Mutational analysis of a minibinder against a MarR-type helix-turn-helix protein

The site on this HTH marR-type domain-containing protein from Pseudonocardiaceae posed a problem of mixed chemistry. Its nonpolar surface, a valine and two alanines, was small and lay among arginines, acidic residues and an asparagine. A binder had to cover that patch while compensating nearby polar groups for any water it displaced.

Target sequence: MSHPDPAETLRLLSMAKREASHRMEEALRAVGADIDRWRVLSLLVARGGCPMNVVAEHALLLAPKCSKLVDRMVAANLVLRRPDDLDRRRVLIFASARGREALTRWDAAVDEVGAQLAELLGEDAAVLDAVLRRLASGARSDPAASRTAG

Starting binder, 64 residues: MTRLEALKAAYERTRSPEKFFYEFNEEPPYRGRITEEDYAFLREVAGDDPDKRDFVDWLYEKYR

Structure prediction before any mutation:
């Protein structure tokens, strides 16, 4: 077979994504986490205080669902809500000290999955990473990337 | 009023472990010692919820 079948390639990509997601979810569950909380804490540790709409966008959640998640995280002392010093009408969400400690453990679990996948792929891991980066930058329907003259 | 009395009053008012810990965690950093009695009460409110139990244990370790 000289060329891959495009439909089969898409099926394999979907299956690979499902397998990777399953491993990640299992690893996070084992340390008392999940993908949604991991995304929220990752954002807050990386960027500091964020308003709720930014958190919802990053977590890929609708606003009501994100608000409920943040409330649960406040009750667990993983995040804090504080008024914005620059605009008191605005509330910012911050990672708590306990949340930062939790994220360190959650990141370690995620890194372990990455190491397992790298071991599975061997020398192909770098090739896969390069290919996925191209797909991710081209996968957005980006009119600027098609460069219509104008 | 002692902290334990304030905690008990707060739980009676909120009638929910979730609302109780939400309000408990809205304040600035904790001050003062968490007594064994405070800890026991907080563990009782947390019940079988692992996230709340982990928080209460973390809090007691840090401020006892």
């Amino acid at each position: 077979m000289s060329h891959p079948d495009p439909a089969e390639t898409l099926r394999l990509l979907s299956m690979a994504k499902r397998e990777a997601s399953h491993r990640m979810e299992e690893a996070l569950r084992a340390v008392g986490a999940d993908i949604d909380r991991w995304r929220v804490l990752s954002l807050l540790v990386a960027r500091g205080g964020c308003p709720m709409n930014v958190v919802a966008e990053h977590a890929l959640l609708l606003a009501p669902k994100c608000s409920k998640l943040v409330d649960r995280m406040v009750a667990a002392n993983l995040v804090l809500r504080r008024p914005d010093d620059l605009d008191r009408r605005r509330v910012l969400i911050f990672a708590s000290a306990r949340g930062r400690e939790a994220l360190t453990r959650w990141d370690a679990a995620v890194d372990e999955v990455g190491a397992q996948l790298a071991e599975l792929l061997g020398e192909d891991a770098a090739v896969l990473d390069a290919v996925l980066r191209r797909l991710a930058s081209g996968a957005r329907s980006d009119p600027a990337a098609s460069r219509t003259a104008g | 009023m002692t902290r334990l009395e304030a905690l008990k009053a707060a739980y009676e008012r909120t009638r929910s472990p979730e609302k109780f810990f939400y309000e408990f965690n809205e304040e600035p950093p904790y001050r003062g010692r968490i007594t064994e009695e405070d800890y026991a009460f907080l563990r009782e409110v947390a019940g079988d919820d692992p996230d709340k139990r982990d928080f209460v244990d973390w809090l007691y370790e840090k401020y006892r």

All structures and effects were computed rather than measured, each effect by comparing how a structure prediction model scored two interfaces.

At the start, the binder's helix 2 lay against target D71, V74, A75 and N77, while helix 4 reached target R37, N77, R98 and E101. Each variant was made from the best design at that point, called the parent. Residues belong to the binder unless identified as the target's.

(1) The first variant changed K to R at position 8 and K to F at position 52. K8, in helix 1, had no stable target contact, and K52, in helix 4, only grazed target A75. The variant scored far below the parent. It could not be placed reliably on the target, leaving no contacts to explain the loss.

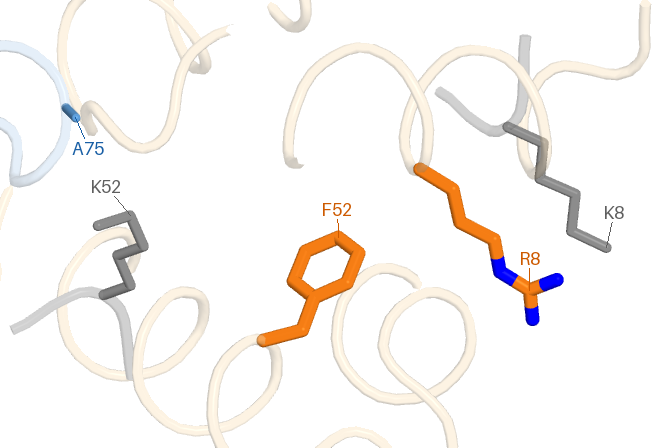
K to F at position 52 and K to R at position 8, overlaid on the parent's pose near target A75, with old side chains gray, new ones orange and target residues blue. The close-ups each come from a single predicted structure, whose polar contacts are dashed; the description keeps to bonds found in a majority of the models.

(2) E to R at position 27 was paired with K to R at position 62. Loop residue E27 made no lasting contact, whereas K62, in helix 4, formed a salt bridge with target E101. The modelled interface deteriorated sharply, and the binding mode became uncertain. Arginine could in principle have kept the bridge, so the added positive charge at position 27 may have been unwelcome near an arginine-rich site.

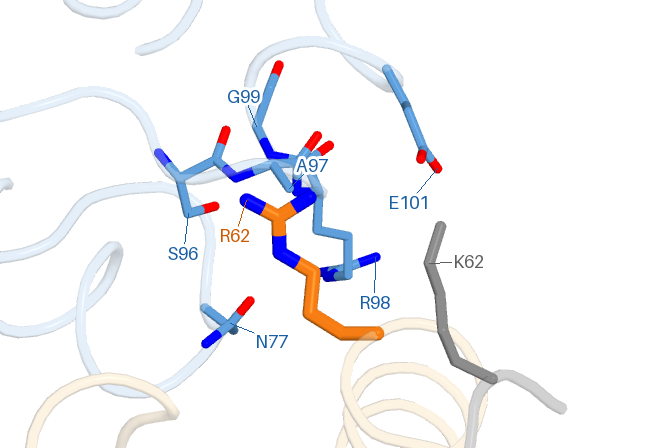
K to R at position 62, overlaid on the parent's pose beside target N77, R98 and E101.

(3) This variant combined E to F at position 18, Y to W at position 22 and E to N at position 27. In helix 2, E18 brushed target D71, R72 and A75, and Y22 rested against target D71 and V74; E27 had no regular partner. The result was a far poorer predicted binder with no dependable placement. Two bulky rings may have crowded the small patch, although neither was tested alone.

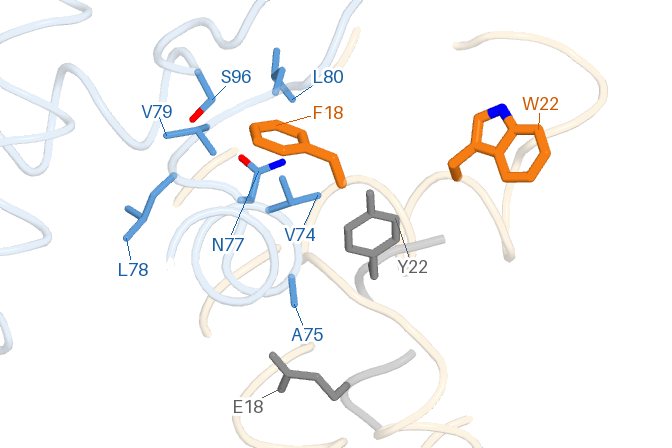
Y to W at position 22 and E to F at position 18, overlaid on the parent's pose near target V74, A75 and N77.

(4) P to G at position 28 accompanied D to H at position 54. The loop proline lightly touched target R82, and D54, in helix 4, just reached target R98. This variant scored well below the parent, and its position on the target was unresolved. Glycine may have loosened the loop, or histidine may have removed a useful attraction to the arginine.

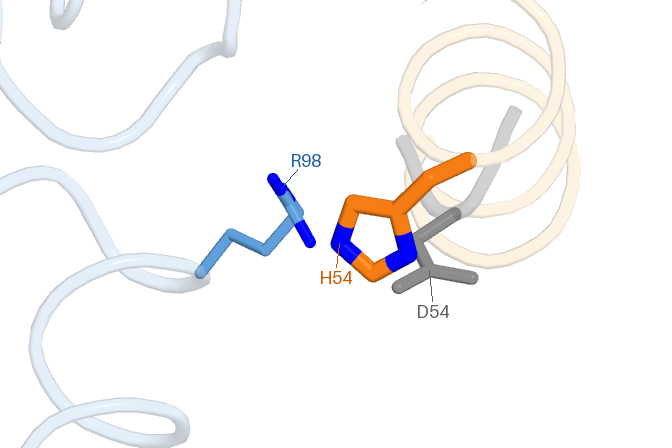
D to H at position 54, overlaid on the parent's pose beside target R98.

(5) The mutations were F to R at position 21 and F to L at position 55. F21 covered target A75, and F55 lay against target N77 and R98. The modelled interface deteriorated severely, leaving no credible arrangement. A charge probably suited the alanine's methyl group poorly, and leucine lacked the flat face that a ring offers to amide and guanidinium groups.

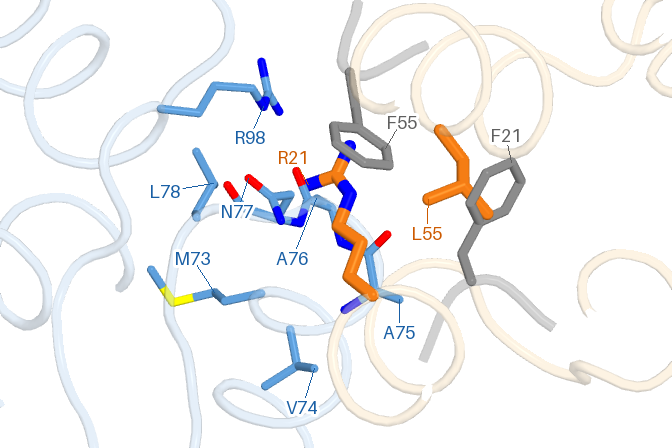
F to R at position 21 and F to L at position 55, overlaid on the parent's pose near target A75, N77 and R98.

(6) Two loop residues without steady target contacts were mutated, R to G at position 15 and G to A at position 32. The variant scored below the parent and was not docked with confidence. Contacts did not explain this, though adding or removing glycine can alter a loop's preferred shape.

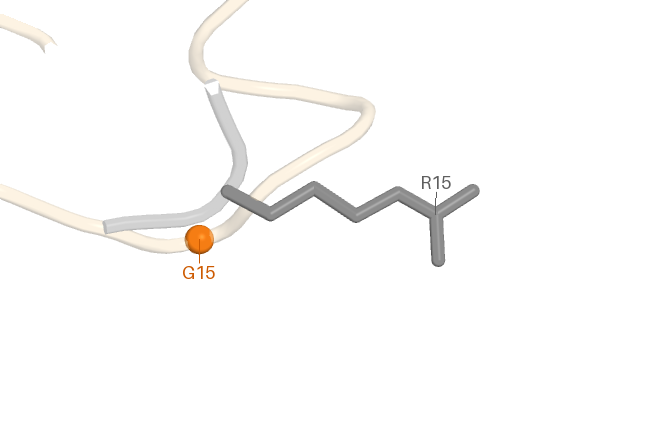
R to G at position 15, with no target residue close enough to draw.

(7) N to D at position 25 was combined with W to F at position 58. N25 hydrogen-bonded to target N77 and to the backbone of target V74 and A75. W58 leaned on target R98 and hydrogen-bonded to target E101. A much poorer predicted binder resulted, with no trustworthy orientation. Both mutations removed side-chain hydrogen-bond donors, a plausible cause that could not be assigned to either one.

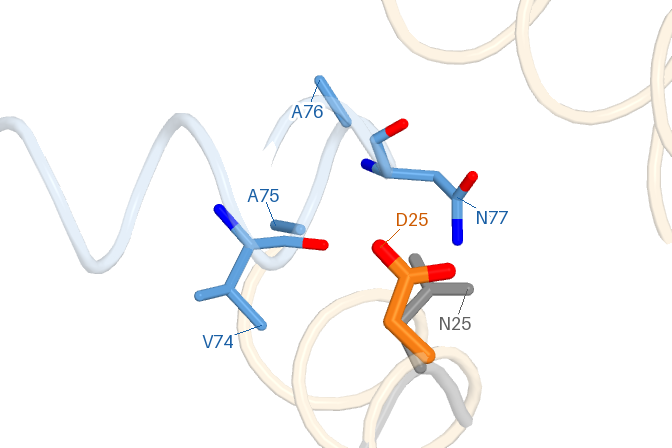
N to D at position 25, overlaid on the parent's pose beside target V74, A75, A76 and N77.

(8) This variant carried F to Y at position 21 and F to W at position 55. The original rings met target A75 and target N77 and R98, respectively. It scored far below the parent, and its contacts could not be assigned reliably. One or both positions may have lacked room for a larger, more polar ring.

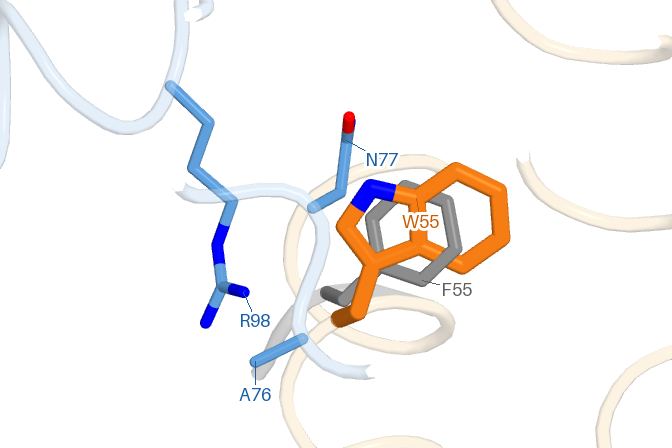
F to W at position 55, with target A76, N77 and R98.

(9) R to Q at position 3, P to E at position 50 and K to F at position 52 were introduced together. R3 in helix 1 and P50 in helix 4 had no consistent contacts, while K52 skimmed target A75. The modelled interface improved, and this variant became the parent. Q3 and E50 found no steady partners, but F52 packed against target R72 and A75. Target R72 also gained a salt bridge from D49 and packing from D51, and Y22 reached target A75. Exchanging a lysine for a ring and adding an acid may have suited helix 4 to the nearby arginines. Since F52 had also appeared in variant 1, its companion mutations evidently mattered.

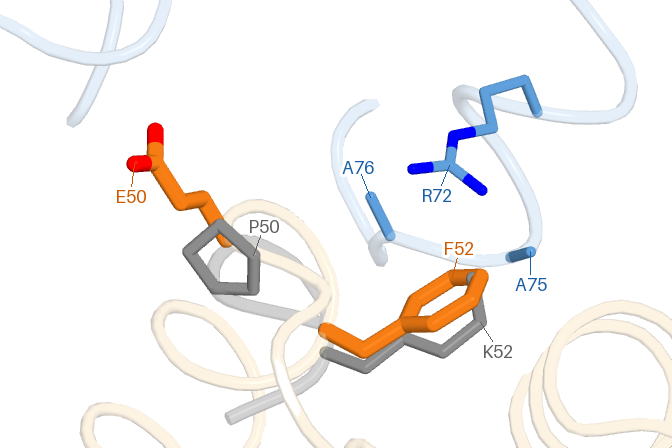
K to F at position 52 and P to E at position 50, with target R72, A75 and A76.

(10) R to D at position 15 came with Y to I at position 22. R15 had no stable contact, and Y22 lay across target D71, V74 and A75. The variant scored above the parent, and both mutations were carried forward. I22 kept the same partners, D15 acquired none, and E26 gained a salt bridge with target R81. The more compact isoleucine may have covered the patch while leaving room for that bridge, though the charge reversal could also have contributed.

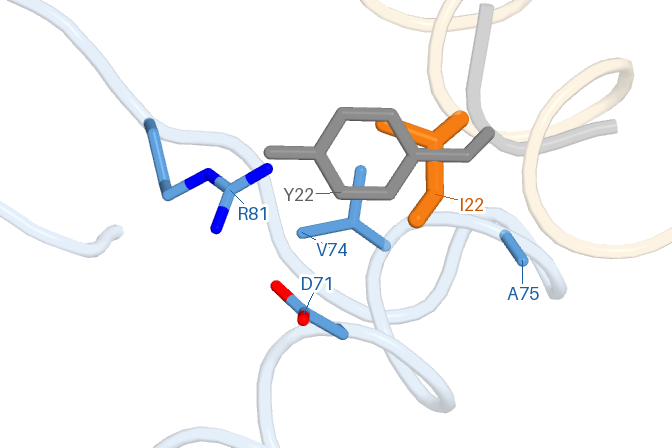
Y to I at position 22, with target D71, V74, A75 and R81.

(11) The next mutations were I to V at position 22 and D to V at position 49. I22 touched target D71, V74 and A75, and loop residue D49 was salt-bridged to target R72. This was a far poorer predicted binder, without a well-defined complex. Valine could not replace the charge at position 49 and may have been too short at position 22.

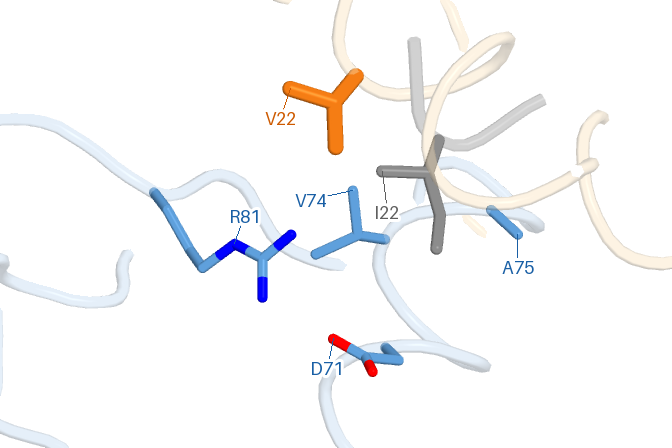
I to V at position 22, overlaid on the parent's pose near target D71, V74, A75 and R81.

(12) I to Y at position 22 was paired with W to F at position 58. I22 covered target D71, V74 and A75, while W58 engaged target R98 and E101. The modelled interface deteriorated greatly. Y22 contacted target D71 and V74 and hydrogen-bonded to target R81, while E26 lost both its bridge to that arginine and its packing against target V74. F58 still met target R98 but made no hydrogen bond to target E101. Tyrosine appeared to displace E26, and either set of losses could have mattered.

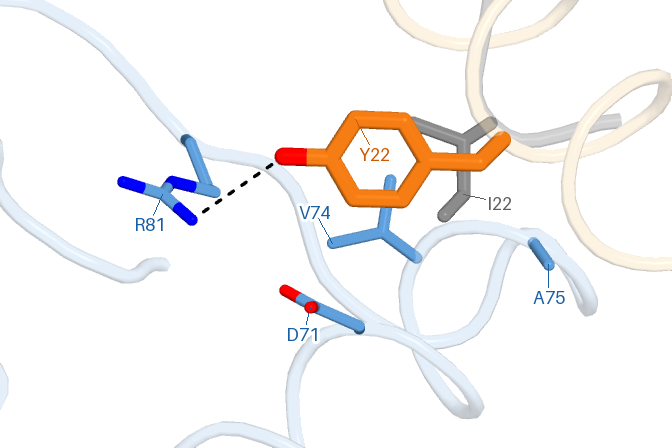
I to Y at position 22, with target D71, V74, A75 and R81.

(13) This variant changed D to G at position 15 and F to K at position 52. D15 had no regular partner, and F52 rested on target R72 and A75. It scored about level with the parent, which was retained. K52 only grazed target A75, D49 and D51 lost their contacts with target R72, and E26 gained packing against target R81. F52 and the bridges to target R72 therefore seemed dispensable here, unless the other changes compensated.

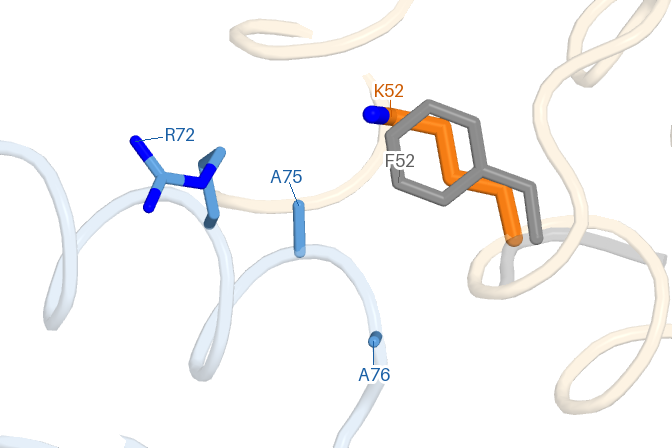
F to K at position 52, with target R72, A75 and A76.

(14) E to Q at position 27 accompanied G to E at position 32, both at loop positions without persistent target contacts. The variant was a better predicted binder and became the parent. Neither new residue engaged the target steadily, so contacts did not explain the gain. An effect on loop conformation was one possibility.

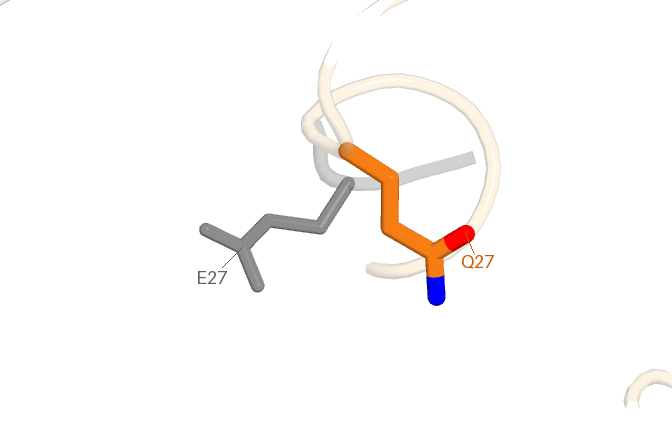
E to Q at position 27, with no target residue close enough to draw.

(15) Helix 2 received F to M at position 21 and I to F at position 22. F21 sat on target A75, and I22 on target D71, V74 and A75. The variant scored far below the parent. M21 still met target A75 and E26 gained packing against target R81, but F22 touched only target D71 and V74. A ring may have fitted this patch less closely than isoleucine, and flexible methionine may have been a poor substitute for phenylalanine.

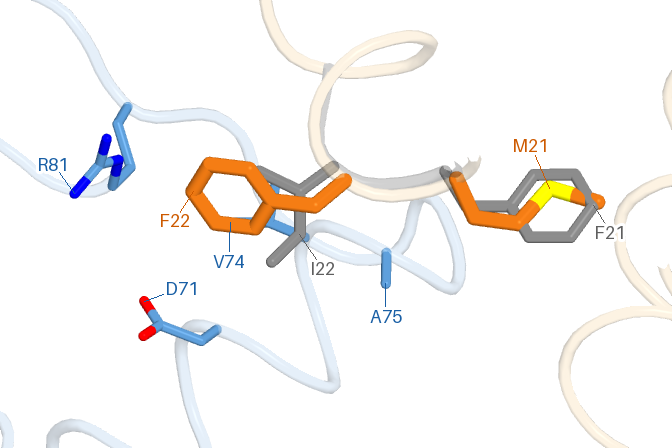
I to F at position 22 and F to M at position 21, with target D71, V74, A75 and R81.

(16) I to Y at position 22, R to D at position 31 and F to Y at position 52 were combined. I22 contacted target D71, V74 and A75, loop residue R31 had no stable partner, and F52 in this parent lay against target A75. The modelled interface deteriorated markedly, and no reliable binding mode emerged. This was consistent with a preference for isoleucine at position 22, but the three effects could not be separated.

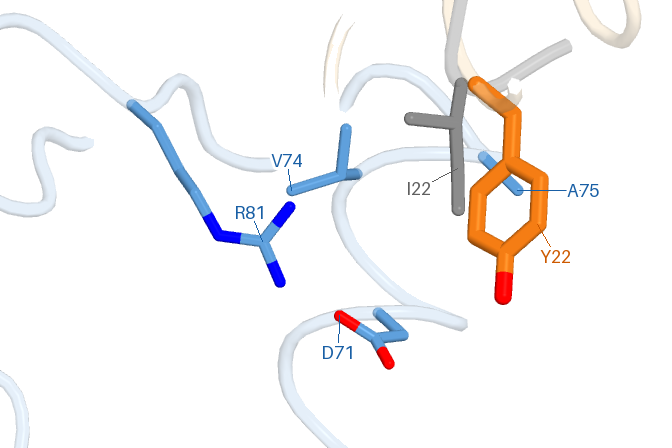
I to Y at position 22, with target D71, V74, A75 and R81.

The best design was variant 14, which accumulated the mutations of variants 9, 10 and 14. It scored far above the starting binder, and its interface was predicted with confidence.

Final sequence: MTQLEALKAAYERTDSPEKFFIEFNEQPPYRERITEEDYAFLREVAGDDEDFRDFVDWLYEKYR

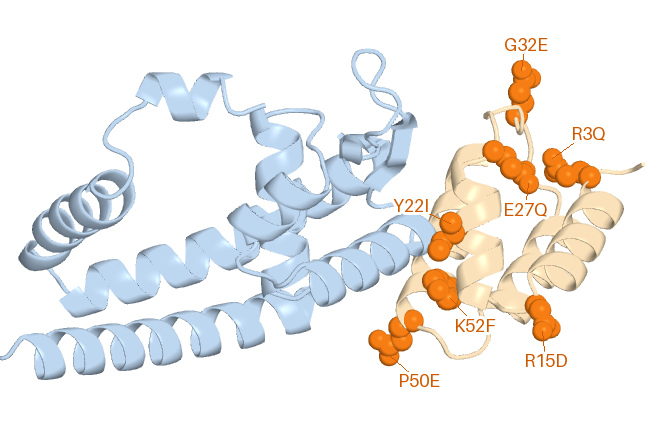
The final complex, with the target pale blue, the binder pale orange and side chains that differ from the start as orange spheres.

The predictions favored a closely fitted nonpolar centre bordered by complementary charges, although no mutation was tested alone. On helix 2, this meant phenylalanine at position 21 over target A75, isoleucine at position 22 across target D71, V74 and A75, and asparagine at position 25 to hydrogen-bond with the target's backbone and N77. On helix 4, it meant phenylalanine at position 55 against target A76, N77 and R98, and tryptophan at position 58 to meet target R98 and donate a hydrogen bond to target E101.

Around the edge, the favored design paired E26 with target R81, D49 with target R72, D51 with target R37 and R72, and K62 with target E101. Position 52 accepted phenylalanine or lysine, depending on context. The predictions argued against rings or a shorter side chain at position 22, replacement of F21 or F55, and loss of the donors at positions 25 and 58. Loops also called for care, since mutations without steady target contacts moved predicted binding in both directions.